The target was a DNA-packaging protein from Lachnospiraceae.

Target sequence: MDGRIIERLKKRVGTRNDEEINELAMSCVRELENTGVYGDPATDALYYQAMVLYCKANFGYDENTERFQTAFEKLRDSMALSGDYAKEKKNGNGGTDLGENL

Starting nanobody (numbered sequentially, not by an antibody scheme): QVQLQESGGGLVQAGGSLRLSCAASGSTFSSSVLGWYRQAPGKQREFVAISYGDKTLYAGSVKGRFTISRDNAKNTVYLQMNSLEPEDTAVYYCNVIEPDAEYWGQGTQVTVSA

Folding the sequences together gives this model.
Amino acid sequence: MDGRIIERLKKRVGTRNDEEINELAMSCVRELENTGVYGDPATDALYYQAMVLYCKANFGYDENTERFQTAFEKLRDSMALSGDYAKEKKNGNGGTDLGENL
Amino acid sequence: QVQLQESGGGLVQAGGSLRLSCAASGSTFSSSVLGWYRQAPGKQREFVAISYGDKTLYAGSVKGRFTISRDNAKNTVYLQMNSLEPEDTAVYYCNVIEPDAEYWGQGTQVTVSA
Repeated sequence: MDGRIIERLKKRVGTRNDEEINELAMSCVRELENTGVYGDPATDALYYQAMVLYCKANFGYDENTERFQTAFEKLRDSMALSGDYAKEKKNGNGGTDLGENL
Repeated sequence: QVQLQESGGGLVQAGGSLRLSCAASGSTFSSSVLGWYRQAPGKQREFVAISYGDKTLYAGSVKGRFTISRDNAKNTVYLQMNSLEPEDTAVYYCNVIEPDAEYWGQGTQVTVSA
């Protein structure tokens, strides 16, 4: 996982444990991809926020871990159902603008 | 502590429009994930729309008909619902995810008659 993302996650979660946050971030990517959600936390703020919720839910001994897990699952499912996070097909350059679905 | 109050629900004929509002107190909207969810009788609560920063997401069934928007100065999120269909009948809930907490409104009923 990109070191800049790890540093941001550590600040949001409130930890200095690089190894655990990196493990959780990679697990989050796997969980999202298992539901058909593909994205980049460096360029997609909502994808990053989902990762924050996942890390908070699984990191420590916070009495709010169930609330964070529920919020993550709702956000994950919403991202999947939007169709905006599907695995990108190779159509050349141009990218997908995830904010343009109106 | 955040308190959410939805308004703007009601009865409307198919093809009509409604605008829902959700006012929040004690929230910093610029750092929050704002959402609308709905629950029809006998169904689970489902995603309708999400706004976070410059990003908006919509459920496939409402794309092109519904628009989420926000007014950060008023701490208010809106859902403009156009071309309403009977299957849009549900209780609509406002949702706010802050860095440390999640909040739900009490809900507002929307009923779309054929």

All structures and outcomes here were computed, so each verdict rests on a predicted interface rather than an assay.

The first design introduced Tyr52Glu in the binder's CDR2, where the tyrosine lay against target Ala45, Leu46 and Gln49. Carrying this mutation, the binder was predicted to interact far more weakly than the starting design. No reliable placement on the target emerged. A charged, flexible glutamate was probably a poor substitute for a broad ring on this partly nonpolar surface.

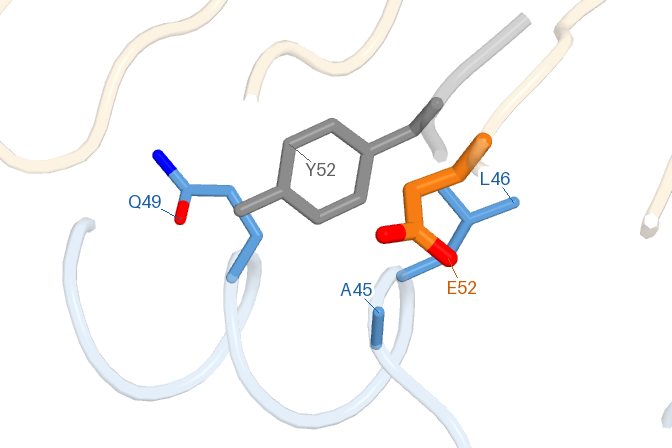
Tyr52Glu beside target Ala45, Leu46 and Gln49, with the old side chain in gray, the new one in orange and target residues in blue. Here and below, any dashes link polar atoms that lie close in one sampled model; the text counts only contacts that most of the models share.

Pro99Gly changed a CDR3 residue whose backbone hydrogen-bonded to target Lys56. Predicted binding moved upward, and this design became the current lead. The Gly99 backbone bonded to target Gln49 instead. Binder Tyr37 and Asn95 gained hydrogen bonds to target Lys74, binder Asp100 came against target Lys56, and binder Ile97 left target Leu53. Removing the proline ring probably freed the loop to settle differently.

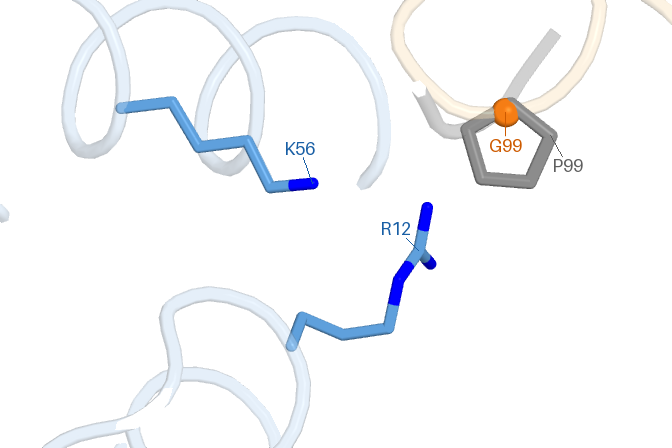
Pro99Gly, shown with target Arg12 and Lys56.

With Gly99 retained, Ile97Pro replaced a CDR3 side chain resting on target Leu75. The predicted effect on binding was strongly unfavorable, and the model could not position the binder with confidence. Proline lacks both the reach of isoleucine and a backbone NH, so it may have removed a hydrophobic contact while distorting the base of the loop.

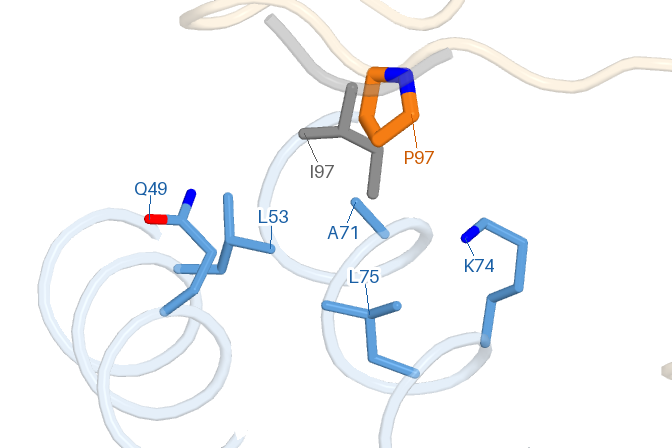
Ile97Pro overlaid on the earlier design's pose, with target Gln49, Leu53, Ala71, Lys74 and Leu75.

Ile50Thr altered a CDR2 residue that only grazed target Leu46, Leu75 and Ser78. The modelled interaction was much weaker than that of the current lead. Thr50 stayed marginally in touch with Leu46 and Ser78 but not Leu75, and binder Tyr37 and Asn95 lost their contacts with target Lys74. Such light contacts at position 50 hardly explained so large a change, though the isoleucine may have helped seat the surrounding binder surface.

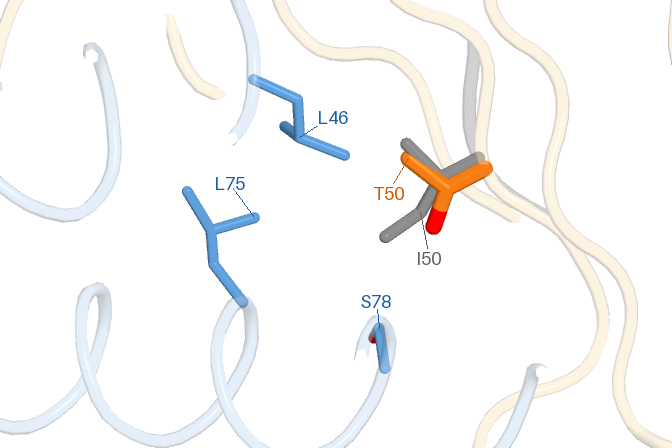
Ile50Thr near target Leu46, Leu75 and Ser78.

Lys55Ile, also in CDR2, replaced a lysine that formed a salt bridge with target Asp44 and leaned on target Tyr85. Predicted binding showed no clear shift, and the lead was kept. Ile55 lay against target Ala45 and Leu46 instead, suggesting that new nonpolar contact roughly offset the lost charge pair.

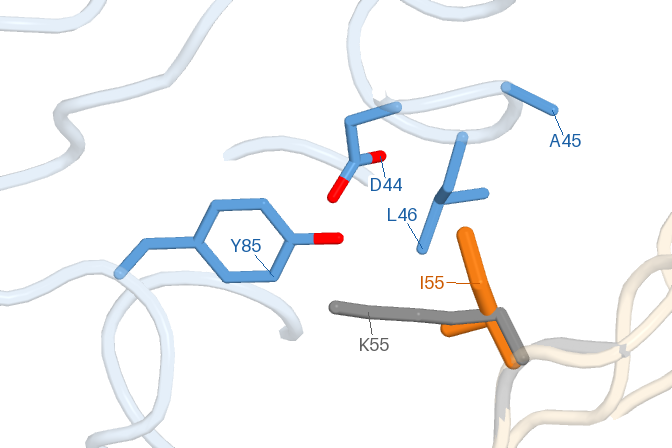
Lys55Ile with target Asp44, Ala45, Leu46 and Tyr85.

Leu57Trp enlarged a CDR2 side chain nestled among target Leu46, Met79, Ser82, Asp84 and Tyr85. Its computed effect on binding was markedly unfavorable. The model gave no dependable arrangement of the complex, plausibly because the rigid indole was too large for the space that leucine had occupied.

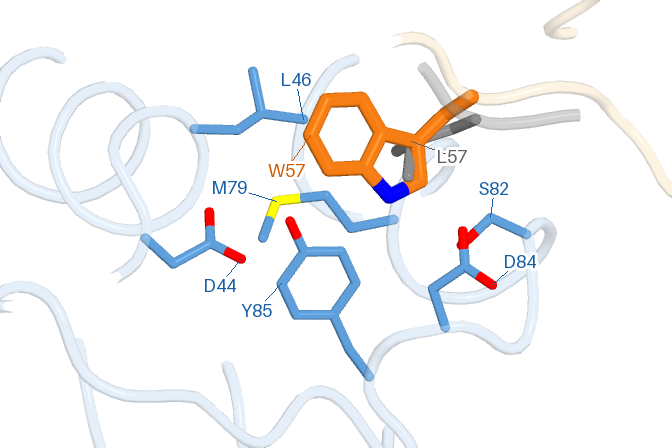
Leu57Trp among target Asp44, Leu46, Met79, Ser82, Asp84 and Tyr85.

Tyr52Arg returned to the binder tyrosine covering target Ala45, Leu46 and Gln49. With arginine there, the predicted interaction was far weaker than that of the current lead. Arg52 still reached those residues and hydrogen-bonded to the Ala45 backbone, but it brought positive charge close to target Arg12. Elsewhere, binder Lys55 gained contact with target Leu46, while binder Ile97 and Asp100 parted from target Leu75 and Lys56, respectively. Repulsion may have contributed, although the glutamate result pointed to loss of the ring as a shared cause.

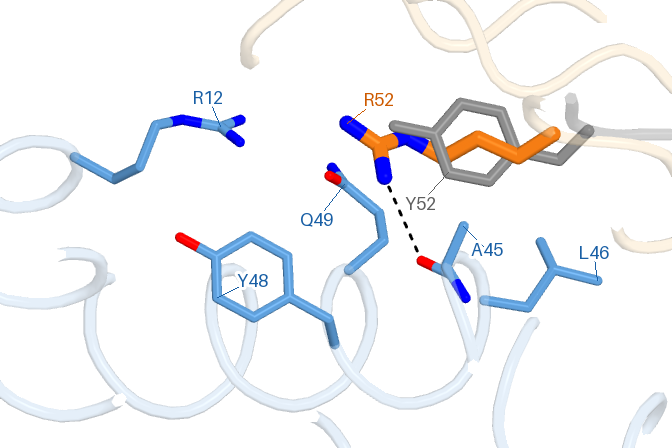
Tyr52Arg with target Arg12, Ala45, Leu46, Tyr48 and Gln49.

Tyr52Asn put a small, neutral amide in place of the same ring over target Ala45, Leu46 and Gln49. Predicted binding fell sharply, and no trustworthy binding geometry was found. Since acidic, basic and neutral polar replacements had all fared badly, the site probably depended on the flat, largely nonpolar face of tyrosine.

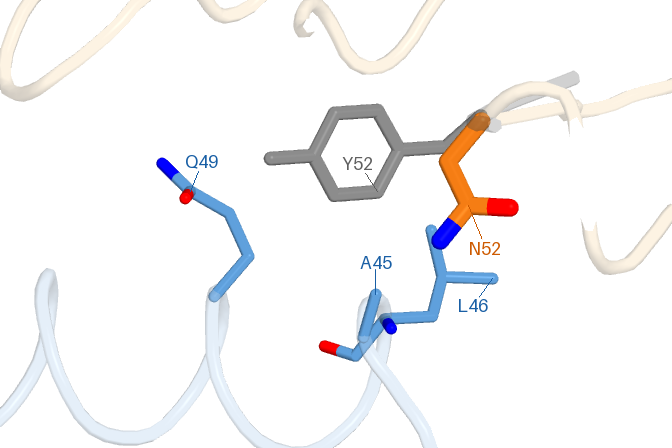
Tyr52Asn beside target Ala45, Leu46 and Gln49.

Leu57Ile changed the branching of the binder side chain surrounded by target Leu46, Met79, Ser82, Asp84 and Tyr85. The predicted effect on binding was favorable, and the mutation joined Gly99 in the current lead. Ile57 exchanged Asp84 for target Ser78 and kept the other neighbors, while binder Lys55 gained contact with Leu46. Binder Val33 left Leu46, and binder Tyr37 lost its hydrogen bonds to target Lys74 and Ser78. Together with the tryptophan result, this suggested a snug site where a better aliphatic fit could outweigh lost hydrogen bonds.

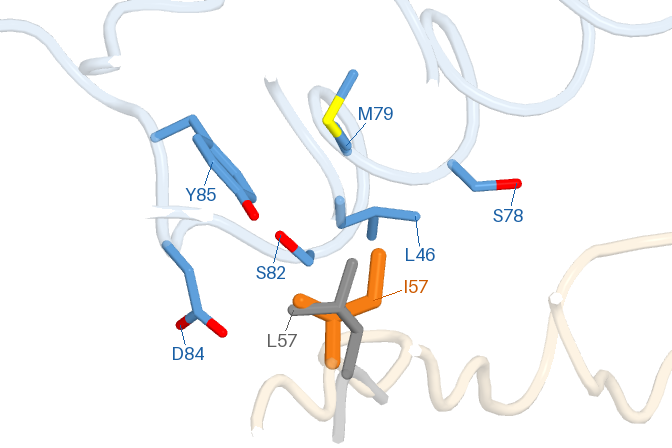
Leu57Ile among target Leu46, Ser78, Met79, Ser82, Asp84 and Tyr85.

Asp100Pro changed a CDR3 residue that, in this lead, touched target Phe68 and hydrogen-bonded through its backbone to target Arg67. The resulting binder was predicted to interact more strongly and became the current lead, now carrying Ile57, Gly99 and Pro100. Pro100 kept the backbone bond and fitted against target Asn64, Arg67 and Phe68, while binder Val33 gained contact with target Leu75. The ring probably supplied a compact nonpolar surface and held the backbone in a suitable shape.

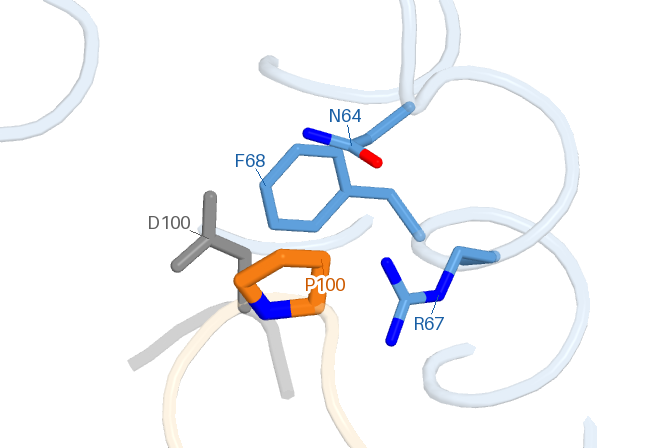
Asp100Pro with target Asn64, Arg67 and Phe68.

Pro100Glu restored negative charge where the proline met target Asn64, Arg67 and Phe68. Modelled binding moved steeply downward. Glu100 formed a salt bridge with target Lys56 and still touched Phe68, and binder Trp104 came against target Lys74. However, the contacts with Asn64 and Arg67 disappeared, including the backbone bond. The new charge pair apparently could not make up for the fit of proline.

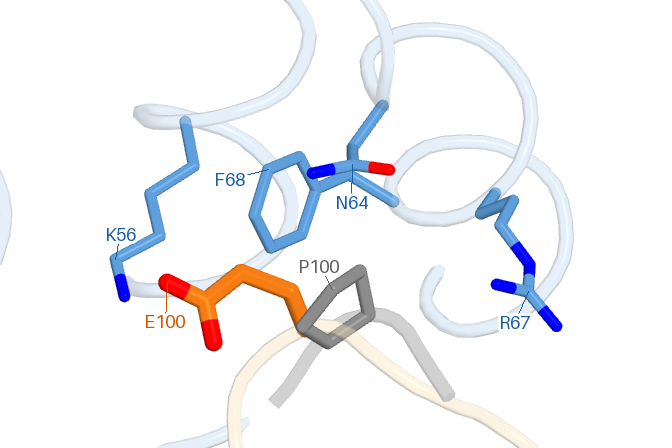
Pro100Glu with target Lys56, Asn64, Arg67 and Phe68.

Val33Ile lengthened a CDR1 side chain in contact with target Leu75. Its predicted effect on binding was essentially null, and valine was retained. Ile33 kept that contact and also reached target Gln49, so there seemed to be room for an extra methylene group but little to gain from it.

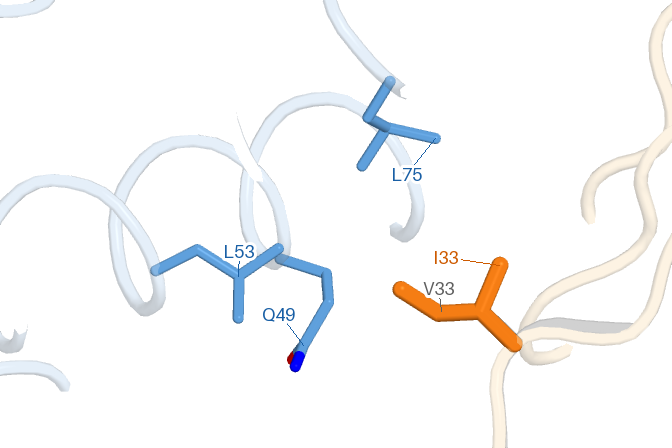
Val33Ile beside target Gln49, Leu53 and Leu75.

Pro100Leu placed a larger hydrophobic residue where the binder's proline lay against target Asn64, Arg67 and Phe68. The computed interaction was much weaker than that of the current lead. Leu100 touched only Phe68, the backbone bond to Arg67 was gone, and binder Val33 lost target Leu75. Because leucine and glutamate gave up the same contacts at this position, proline's advantage probably came from its shape and backbone restraint more than from hydrophobicity alone.

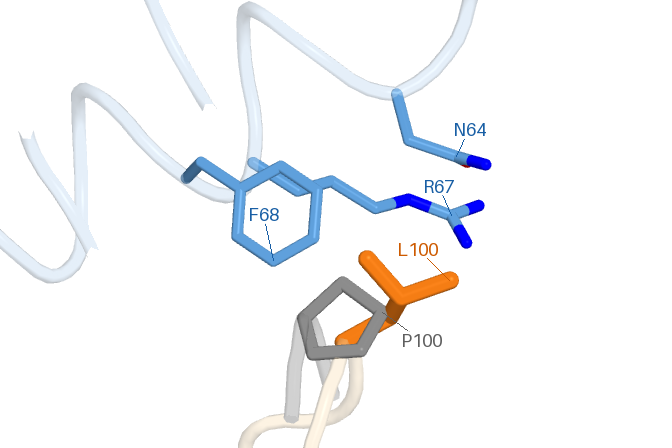
Pro100Leu with target Asn64, Arg67 and Phe68.

Glu102Asn removed the charge from a CDR3 residue that formed a salt bridge with target Lys74. Predicted binding stayed about level, and the lead was unchanged. Asn102 hydrogen-bonded to the same lysine, suggesting that a neutral polar partner served about as well as an acidic one.

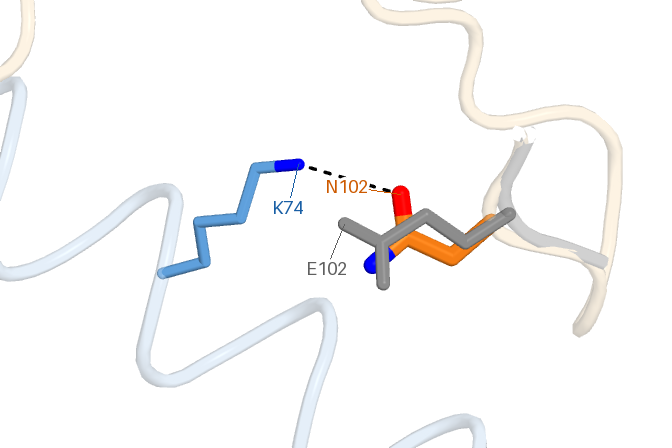
Glu102Asn next to target Lys74.

Gly53Leu added a side chain at a CDR2 position that just brushed target Ala45. The modelled effect on binding was negligible, so glycine stayed. Leu53 made fuller contact with Ala45, but the position probably lay at the rim of the interface, where added bulk mattered little.

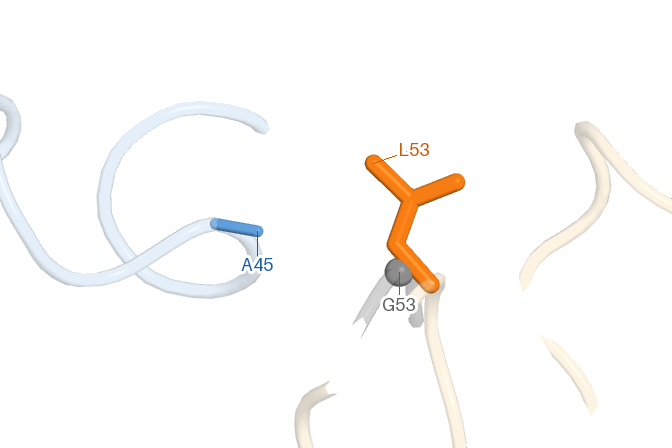
Gly53Leu next to target Ala45.

Ile57Trp put an indole in place of the binder isoleucine enclosed by target Leu46, Ser78, Met79, Ser82 and Tyr85. Carrying it, the binder was predicted to interact far more weakly than the current lead. As with Leu57Trp, the model found no convincing way to seat the binder, supporting the inference that this site had too little room for tryptophan.

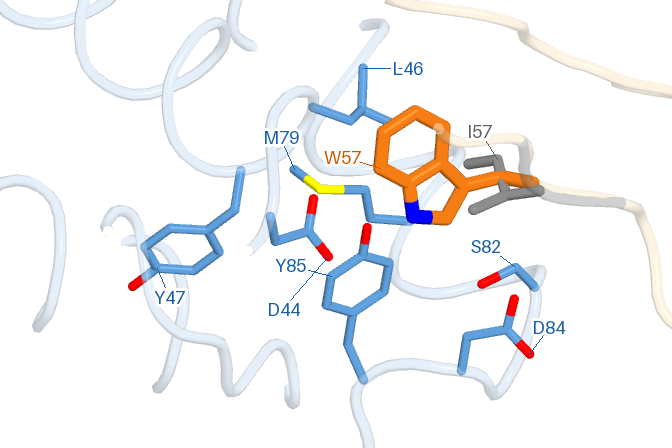
Ile57Trp overlaid on the earlier design's pose, with target Asp44, Leu46, Tyr47, Met79, Ser82, Asp84 and Tyr85.

Lys55Thr shortened the CDR2 lysine that lay along target Asp44, Leu46 and Tyr85 and formed a salt bridge with Asp44. Predicted binding dropped sharply. The binder adopted a different pose, with Thr55 against target Ala71. Loss of charge alone was an unlikely explanation, since isoleucine had been tolerated in an earlier lead. Threonine may have offered neither the salt bridge nor enough nonpolar surface to replace it.

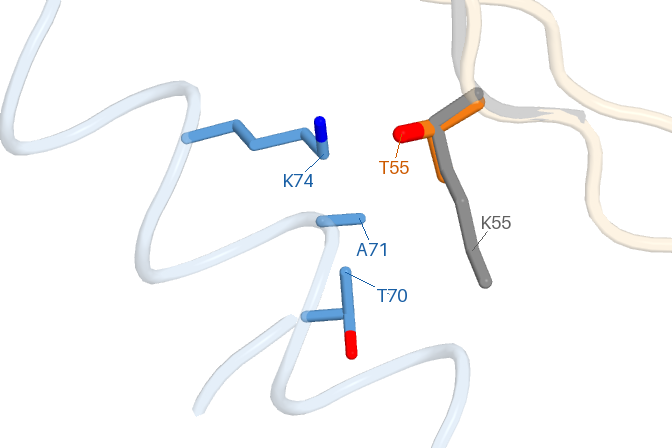
Lys55Thr with the previous binder overlaid on the new pose, showing target Thr70, Ala71 and Lys74.

The best design overall combined Leu57Ile, Pro99Gly and Asp100Pro. It was predicted to bind far better than the starting nanobody, and its interface was modelled with confidence.

Final sequence: QVQLQESGGGLVQAGGSLRLSCAASGSTFSSSVLGWYRQAPGKQREFVAISYGDKTIYAGSVKGRFTISRDNAKNTVYLQMNSLEPEDTAVYYCNVIEGPAEYWGQGTQVTVSA

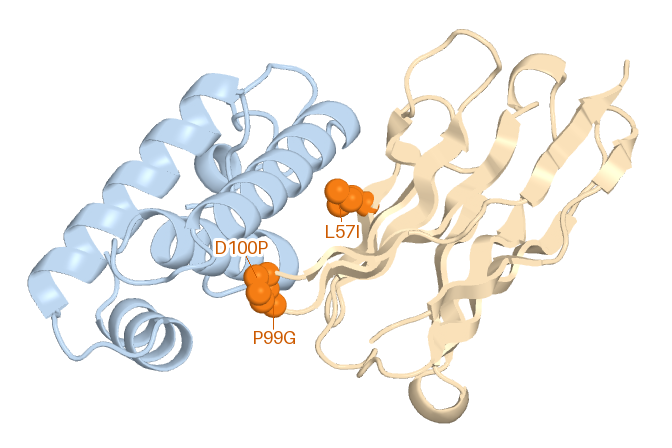
The final complex, with the target in pale blue, the binder in pale orange and the side chains that differ from the start as orange spheres.

Overall, the predictions favored a binder that covered the surface around target Leu46 with closely fitting, largely nonpolar side chains. In CDR2, this meant tyrosine at 52 over target Ala45, Leu46 and Gln49, isoleucine at 50, and isoleucine at 57 against target Leu46, Ser78, Met79, Ser82 and Tyr85. Binder position 55 suited either a lysine paired with target Asp44 or, in the one background tested, an isoleucine. In CDR3, the predictions favored keeping isoleucine at 97, finally against target Ala71 and Lys74, followed by a flexible glycine at 99 and a rigid proline at 100 facing target Asn64, Arg67 and Phe68.

The binder's framework also contributed to the final model, although these positions were never varied: Tyr37 met target Lys74, Phe47 lay on target Ser78, Leu81 and Ser82, and Lys63 bonded to target Asp84 and the Ser82 backbone. Binder positions 33, 53 and 102 accepted the substitutions tried with little predicted change. The predictions argued against charged or small polar residues at 52, threonine at 50 or 55, tryptophan at 57, proline at 97 or 99, and glutamate or leucine at 100, even where a replacement offered a new hydrogen bond or salt bridge.